# Designing a nanobody against thioredoxin

The target is thioredoxin from Cavenderia fasciculata, a member of a family of small proteins that reduce disulfide bonds. The site comprises the surface around its catalytic cysteines and the neighbouring loops.

Target sequence: MSYIEPKSAQEFDSAIESALKNDPYVVIYYTATWCGPCRAIAPVFTKSSQDNTNVKFFKVDIDLTQESPRVATISSVPKFEFYKSGSKVSEFAGASAANLNKSVADLQA

The binder is a nanobody (VHH), numbered sequentially along the chain rather than by an antibody scheme.

Starting sequence: QVQLQESGGGLVQPGGSLRLSCAASGSDLSISVVGWYRQAPGKQREPVAISEDEDNIKYAEPVKGRFTISRDNAQNKVYLQMNSLKPEDTAVYYCWLGDYDTGRMSWGQGTQVTVSS

The predicted pose of the binder on its target:
């Protein structure tokens, strides 16, 4: 498994705090089991996480992590956030494979 | 644009009942997850009742057996029947919707429920 899948808000908050301090490239994918477009983009996210081993990927189920302050700001899924050296450099919502692939490549450029 | 408007809140004595309503516009409830959340003063907002569809419903443990979520997809309304109310049920109650096809989520503005003698 090439991504971290937190099972609680506490697990997510701890893991993301550590990743943003220690990893140069972090991608957060917010998802929900009821979300149709999320099911469509999920294989693309998984392949991206396998192909880009220098990037730390999070798959975050918003229903399991509702208490996290980061999840409280999410109004649409799928949502992707891209962090470089601890700072968010881009984000987008929606099931765009093209945007996901471009954003992951741009993050490492 | 989805808009959710709650009604039916108010002051009630312990042991009493209230029925909350949520009118949805700009959305098709037949393709939506709907639910009720609540937020007590000084606490995080928490799920109360979530209806993924008419047959897949989950309740928070403190409300099981006392609260019932229902929906009327033709009228685009969601309901929460609250029986045997307790002081600890005092909170602002929010209607919530997640659209299966778009992934968009919407919140109502909330209705206050106060359970006090």
């Amino acid at each position: 498994m090439s991504y971290i899948e937190p099972k609680s808000a506490q697990e997510f908050d701890s893991a993301i705090e550590s990743a943003l301090k220690n990893d140069p490239y972090v991608v957060i994918y917010y998802t929900a089991t009821w979300c149709g477009p999320c099911r469509a983009i999920a294989p693309v996210f998984t392949k991206s996480s396998q192909d880009n081993t220098n990037v730390k990927f999070f798959k975050v189920d918003i229903d399991l992590t509702q208490e996290s302050p980061r999840v409280a700001t999410i109004s649409s899924v799928p949502k992707f956030e891209f962090y470089k050296s601890g700072s968010k450099v881009s984000e987008f919502a929606g099931a765009s494979a093209a945007n996901l692939n471009k954003s992951v490549a741009d993050l490492q450029a | 644009q989805v808009q959710l408007q709650e009604s039916g809140g108010g002051l009630v004595q312990p042991g009493g009942s209230l029925r909350l309503s949520c009118a949805a516009s700009g959305s098709d409830l037949s393709i939506s997850v709907v639910g009720w959340y609540r937020q007590a003063p000084g606490k995080q907002r928490e799920p109360v009742a979530i209806s993924e569809d008419e047959d897949n419903i989950k309740y928070a443990e403190p409300v099981k057996g006392r609260f019932t979520i229902s929906r009327d997809n033709a009228q685009n309304k969601v309901y929460l029947q609250m029986n045997s109310l307790k002081p600890e049920d005092t909170a602002v109650y929010y209607c919530w919707l997640g659209d299966y096809d778009t992934g968009r989520m919407s919140w109502g503005q909330g209705t206050q429920v106060t359970v006090s003698s």

All structures and binding effects here are computed, so treat them as plausible estimates rather than measurements. Each step makes one or more replacements in the binder and is compared with the parent, the best design so far.

## Step 1: G103M

Binder G103, in CDR3, makes a backbone-to-backbone hydrogen bond with target V77. With G103M in place, the binder is predicted to bind worse. The variant has no reliable placement on the target. Glycine may provide a close approach or a backbone shape that other residues cannot.

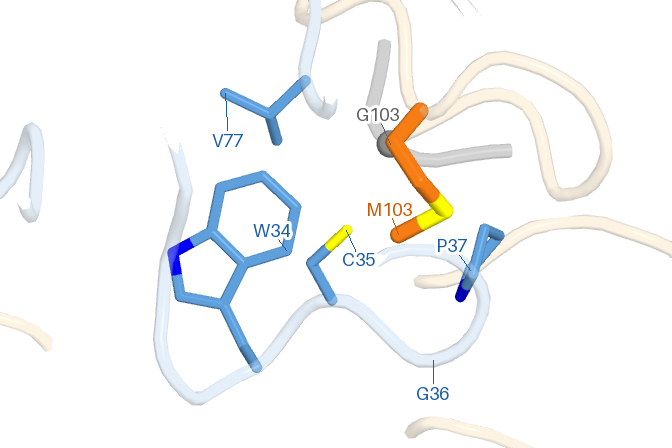
G103M near target W34, P37 and V77, with the old side chain gray, the new one orange and target residues blue. Only one of the repeated predictions is pictured each time, with dashes for its possible hydrogen bonds; the text goes by what most predictions agree on, which may be fewer bonds.

## Step 2: G103P

Proline now replaces the same glycine, the backbone partner of target V77. Upon G103P, the complex is expected to form less readily. Its docking is again uncertain. Proline restricts the backbone and lacks an amide hydrogen, so it is probably a poor stand-in for glycine here.

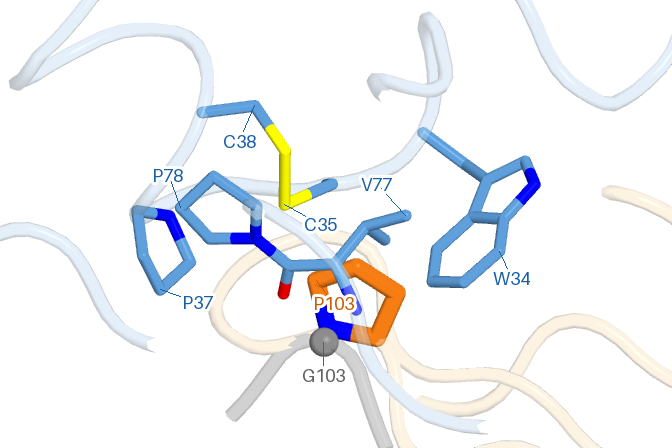
G103P laid onto the parent's pose, near target W34, V77 and P78.

## Step 3: D99W

Binder D99, also in CDR3, only grazes target W34. Introducing D99W lowers the predicted affinity, and no dependable pose emerges. So light a contact does not explain the loss, though the aspartate may help shape the loop.

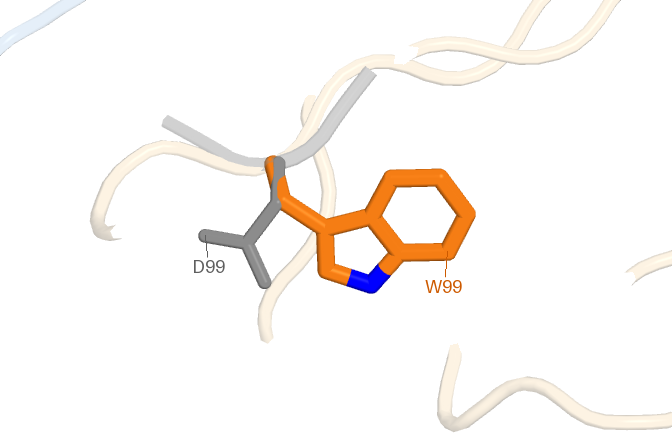
D99W, with no target residue close enough to be drawn.

## Step 4: M105I

Binder M105, in CDR3, lies against target W34, I62, I74, S75 and S76, and its backbone hydrogen-bonds to that of S75. Following M105I, the modelled complex is more stable, and this variant becomes the parent.

Isoleucine keeps the hydrogen bond and the packing with target W34, I62 and S75, but gives up I74 and S76. Binder P47 also loses touch with target Q66. The gain may come from isoleucine's β-branching, which favors the extended backbone suited to pairing with another chain.

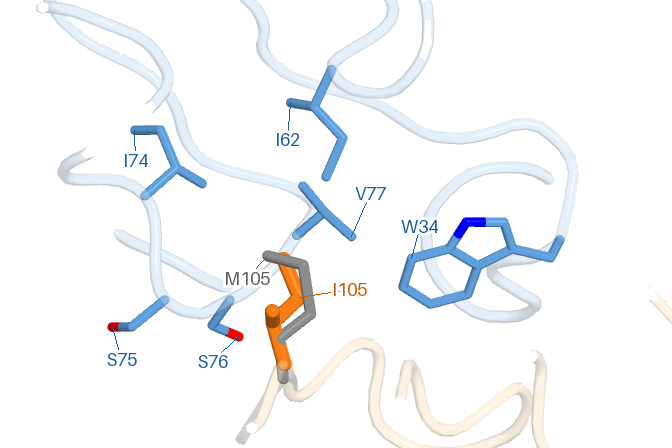
M105I among target W34, I62, I74, S75 and S76.

## Step 5: K58R

Binder K58, in CDR2, has no consistent contact with the target. Against the parent, the predicted outcome for K58R is roughly a wash. Arginine finds no steady partner either, which likely explains the indifference, and the parent keeps its lysine.

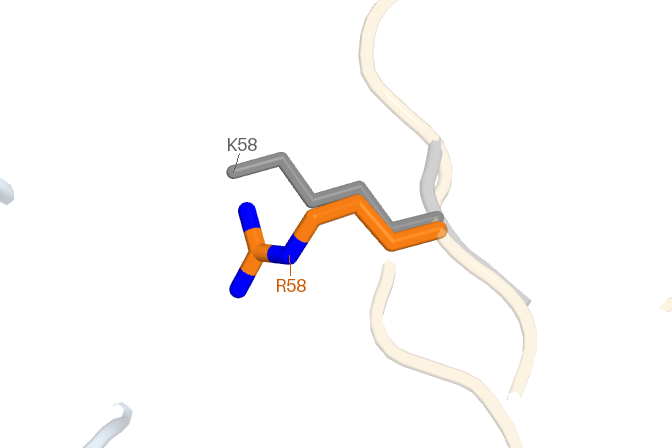
K58R, with no target residue within drawing range.

## Step 6: T102W+G103S+R104N

In CDR3, T102 brushes target P37, S76 and V77, G103 pairs with V77, and R104 brushes W34, S75 and S76. With these replacements in place, the binder is expected to bind far worse. It cannot be positioned with confidence. Losing G103 is a plausible cause, but the effects cannot be separated.

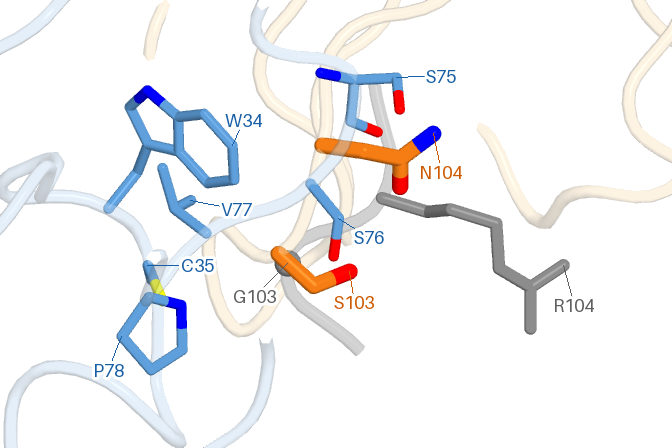
G103S and R104N laid onto the parent's pose, near target W34, S75, S76 and V77.

## Step 7: G98L

Binder G98, in CDR3, makes only glancing contact with target W34. Upon G98L, the complex is predicted to form far less readily, and its arrangement is unresolved. Leucine may limit the loop's freedom without supplying a compensating interaction.

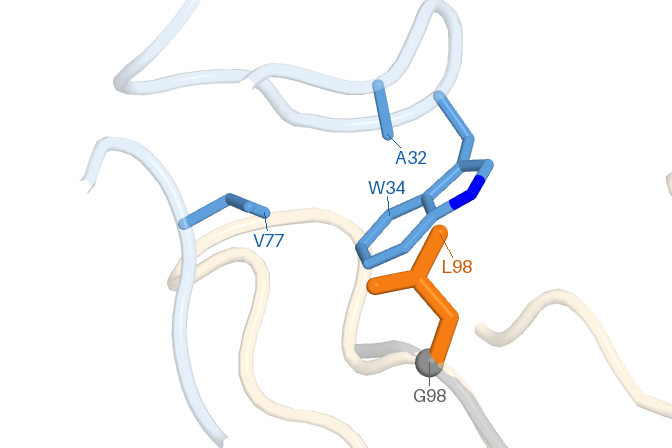
G98L laid onto the parent's pose, near target A32, W34 and V77.

## Step 8: D99Y+D101W+I105D

Binder D99 skims target W34, and D101 skims P37. I105 rests on target W34, I62 and S75 and pairs with the S75 backbone. Introducing all three replacements sharply lowers the predicted affinity and leaves no trustworthy pose. A charge on the hydrophobic patch under position 105 is probably costly, though the new aromatics may contribute.

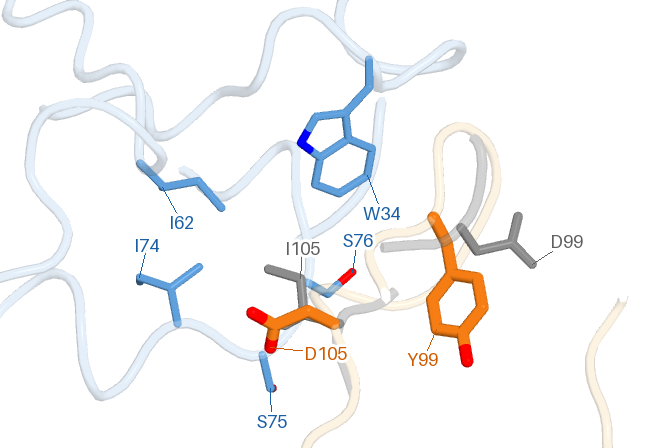
I105D and D99Y laid onto the parent's pose, near target W34, I62 and S75.

## Step 9: G98K+G103F+R104N

Binder G98 and R104 lightly touch target W34, R104 also grazes S75 and S76, and G103 bonds to V77. Following these replacements, the modelled complex is much less stable. No clear binding mode remains. Removing both glycines may distort CDR3, but no single replacement can be blamed.

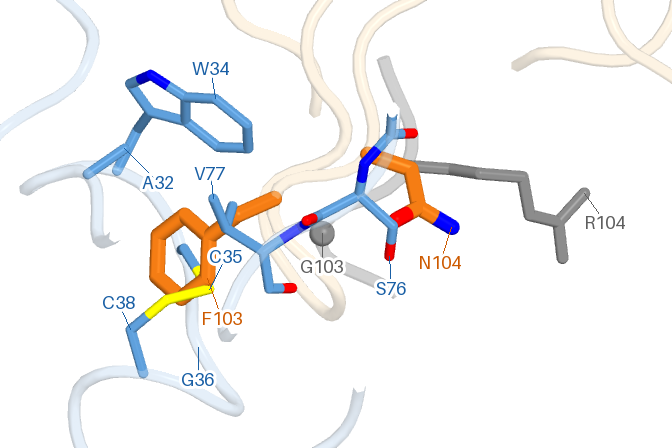
G103F and R104N laid onto the parent's pose, near target W34, C35, S76 and V77.

## Step 10: W96F

Binder W96, at the base of CDR3, sits against target W34. The computed outcome for W96F, relative to the parent, is a large loss, with the docking left uncertain. Phenylalanine's smaller ring may cover W34 less well or give the loop less support.

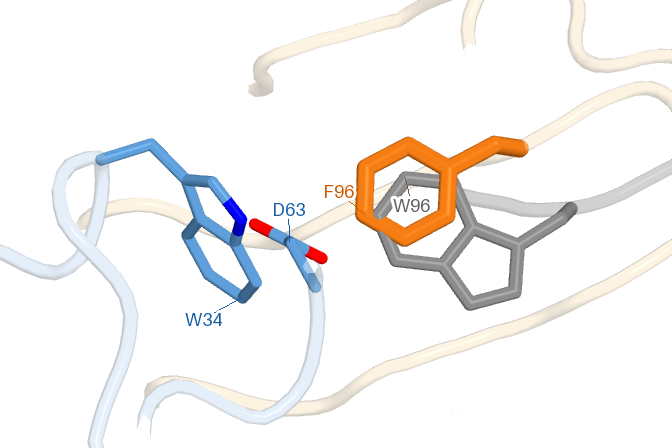
W96F beside target W34 and D63.

## Step 11: R104D

Binder R104 has only marginal contact with target W34, S75 and S76. With R104D in place, predicted binding is far worse, and no pose is convincing. The contacts offer little explanation. Reversing the charge may unsettle a loop that already carries D99 and D101.

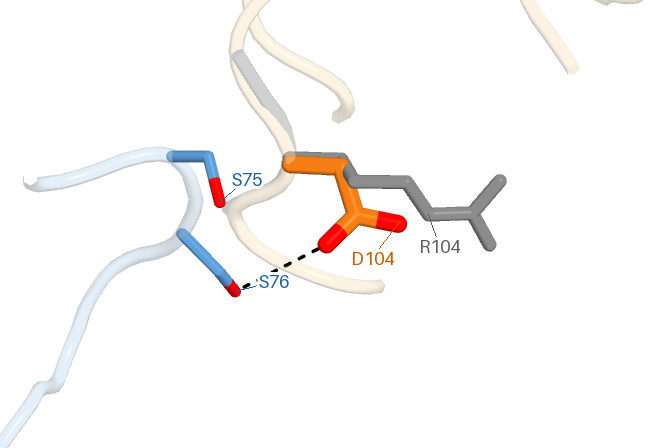
R104D beside target S75 and S76.

## Step 12: D99L+Y100D+R104G

Binder Y100, in CDR3, leans on target W34 and makes a backbone hydrogen bond with G36. D99 and R104 graze W34, and R104 also S75 and S76. Upon these replacements, the complex is expected to form less readily.

The binder docks differently: L99 meets target A40 and I41, G104 just reaches A95, and D100 has no steady partner. The new hydrophobic contact apparently fails to make up for leaving the original arrangement.

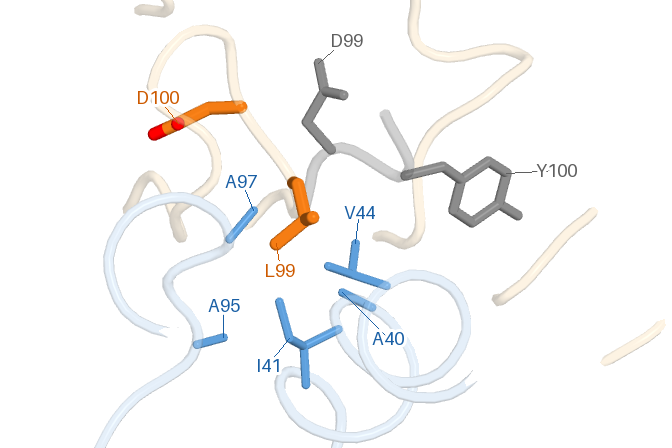
D99L and Y100D near target A40, I41 and A95, with the old binder laid onto the new pose.

## Step 13: D99P

Proline replaces binder D99, which scarcely reaches target W34. Introducing D99P greatly lowers the predicted affinity, and the binder has no settled placement. Every variant lacking this aspartate has lost ground, which suggests a structural role within CDR3.

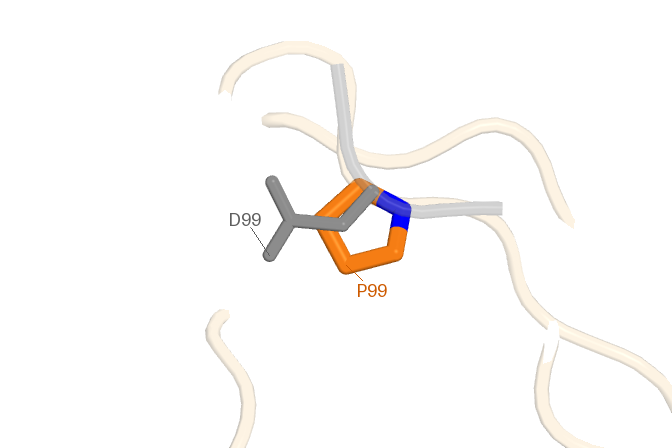
D99P laid onto the parent's pose, with no target residue close enough to be drawn.

## Step 14: G103D

Aspartate replaces binder G103 at its backbone bond to target V77. Following G103D, the modelled complex is far less stable, and its geometry is unreliable. Hydrophobic, cyclic and charged residues have now each fared badly here, pointing to a need for glycine itself.

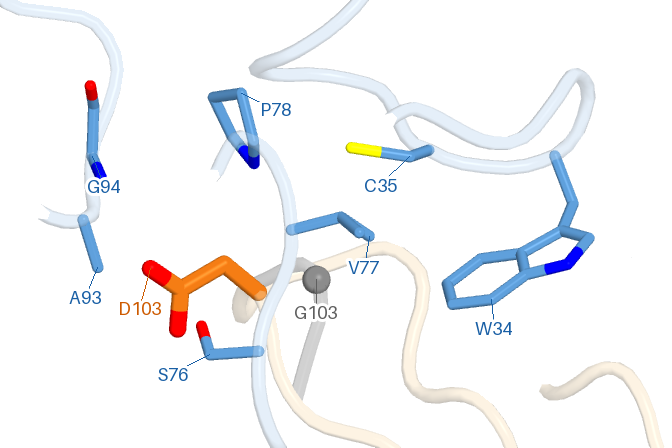
G103D laid onto the parent's pose, near target S76, V77, P78 and G94.

## Step 15: I105L

Binder I105 contacts target W34, I62 and S75, with a backbone bond to S75. Measured against no standard but the parent, the predicted outcome for I105L is a loss.

Leucine keeps these interactions and regains target I74 and S76, reproducing methionine's footprint. Touching more residues is therefore not enough. Neither leucine nor methionine is β-branched, which supports the idea that isoleucine helps through shape or backbone preference.

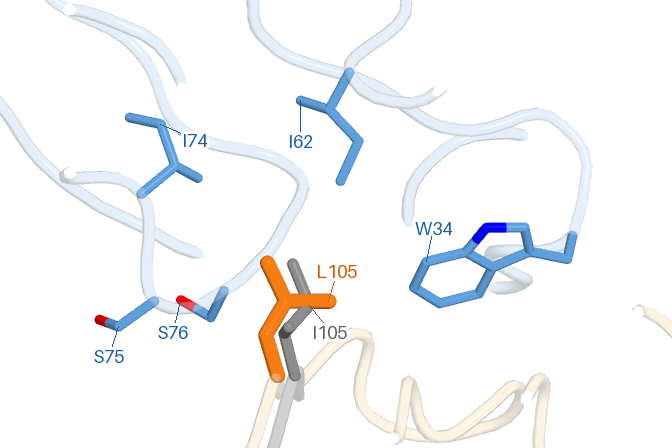
I105L among target W34, I62, I74, S75 and S76.

## Step 16: G98Y

Tyrosine replaces binder G98, which just brushes target W34. With G98Y in place, the binder is predicted to bind far better, and this variant becomes the parent.

Y98 nestles against target W34, P37 and V77 and hydrogen-bonds to the V77 backbone. The pose shifts, so that binder Y37, in the framework, hydrogen-bonds to target W34 and D63 and packs against D63 instead of Q66. Binder V33 and Y100 lose their packing with target W34.

Leucine's result shows that hydrophobic bulk alone does not suffice. Tyrosine probably fits because it offers both a flat ring for the nonpolar surface and a hydroxyl able to reach a backbone group.

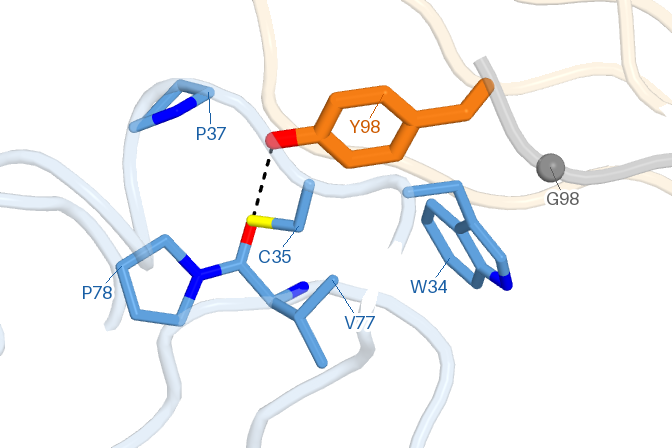
G98Y among target W34, C35, P37, V77 and P78.

## Step 17: I50F+E52R+G103R

In the current parent, CDR2 residues I50 and E52 rest on target W34, E52 forms a salt bridge with target R39, and G103 pairs with V77. Upon these replacements, the complex is expected to form much less readily.

F50 still contacts target W34. R52 hydrogen-bonds to the target's T33 backbone but puts a positive charge near R39. R103 makes a backbone hydrogen bond to target S76 and lies against G94, without the V77 pairing. Both charge repulsion and the lost glycine are likely contributors.

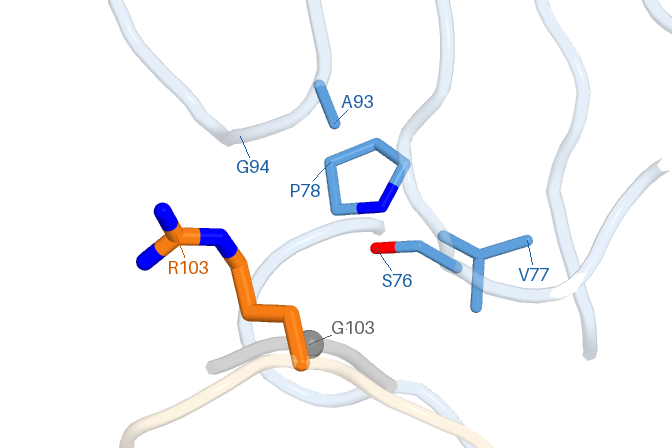
G103R near target S76, V77, P78, A93 and G94.

## Step 18: D55S+K58R+Y100E

Binder D55 and K58, in CDR2, have no steady target contacts, while Y100 now lies against target P37. Introducing these replacements raises the predicted affinity, and all three are carried forward.

S55 stays clear of the target, R58 hydrogen-bonds to target T33, and E100 keeps the P37 contact. Binder Y98 also gains contact with target C35. K58R made little difference earlier, so the shifted pose may have brought T33 within reach, but the gain cannot be assigned to any one replacement.

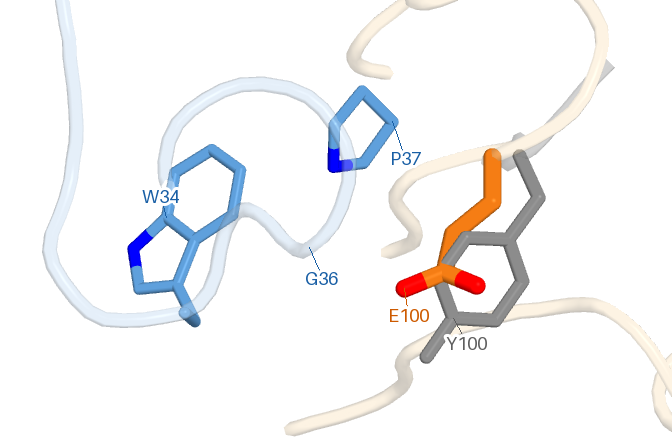
Y100E beside target W34, G36 and P37.

## The resulting design

The best design carries D55S+K58R+G98Y+Y100E+M105I. It is predicted to bind far better than the starting nanobody, with a confidently modelled interface.

Final sequence: QVQLQESGGGLVQPGGSLRLSCAASGSDLSISVVGWYRQAPGKQREPVAISEDESNIRYAEPVKGRFTISRDNAQNKVYLQMNSLKPEDTAVYYCWLYDEDTGRISWGQGTQVTVSS

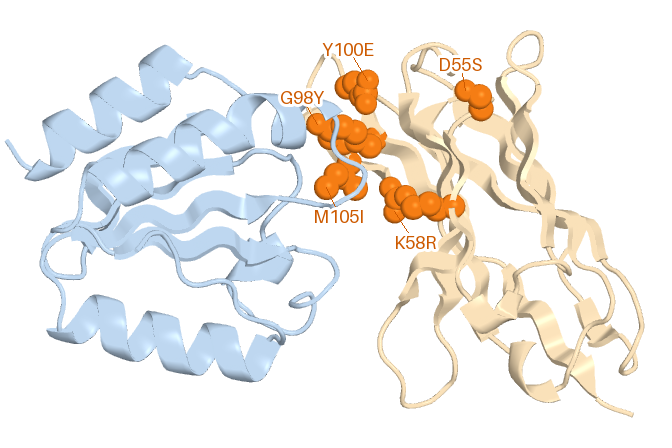
The final complex, with the target pale blue, the binder pale orange and side chains that differ from the start as orange spheres.

## What this target wants

The predictions favor a binder that surrounds target W34 with aromatic and hydrophobic side chains. Tryptophan at 96 is preferred to phenylalanine, and isoleucine at 105 to leucine or methionine. Tyrosine at 98, which spans target W34, C35, P37 and V77, gives the largest predicted gain. Binder I50 adds further packing.

They also favor backbone pairing between CDR3 and the target's S75 to V77 loop, through I105 and a glycine at 103. Polar contacts complete the modelled interface, although none is shown to help on its own: binder E52 with target R39, R58 with T33, and Y37 with W34 and D63. Framework Q44 and R45 meet the target around Q66, and position 100 need not be aromatic once Y98 is present.

The predictions disfavor replacing G103 or D99, and putting leucine at 98 or aspartate at 104. Combined replacements also caution against a negative charge at 105 or a positive one at 52. Above all, light contact with the target does not mean that a CDR3 position is free to change.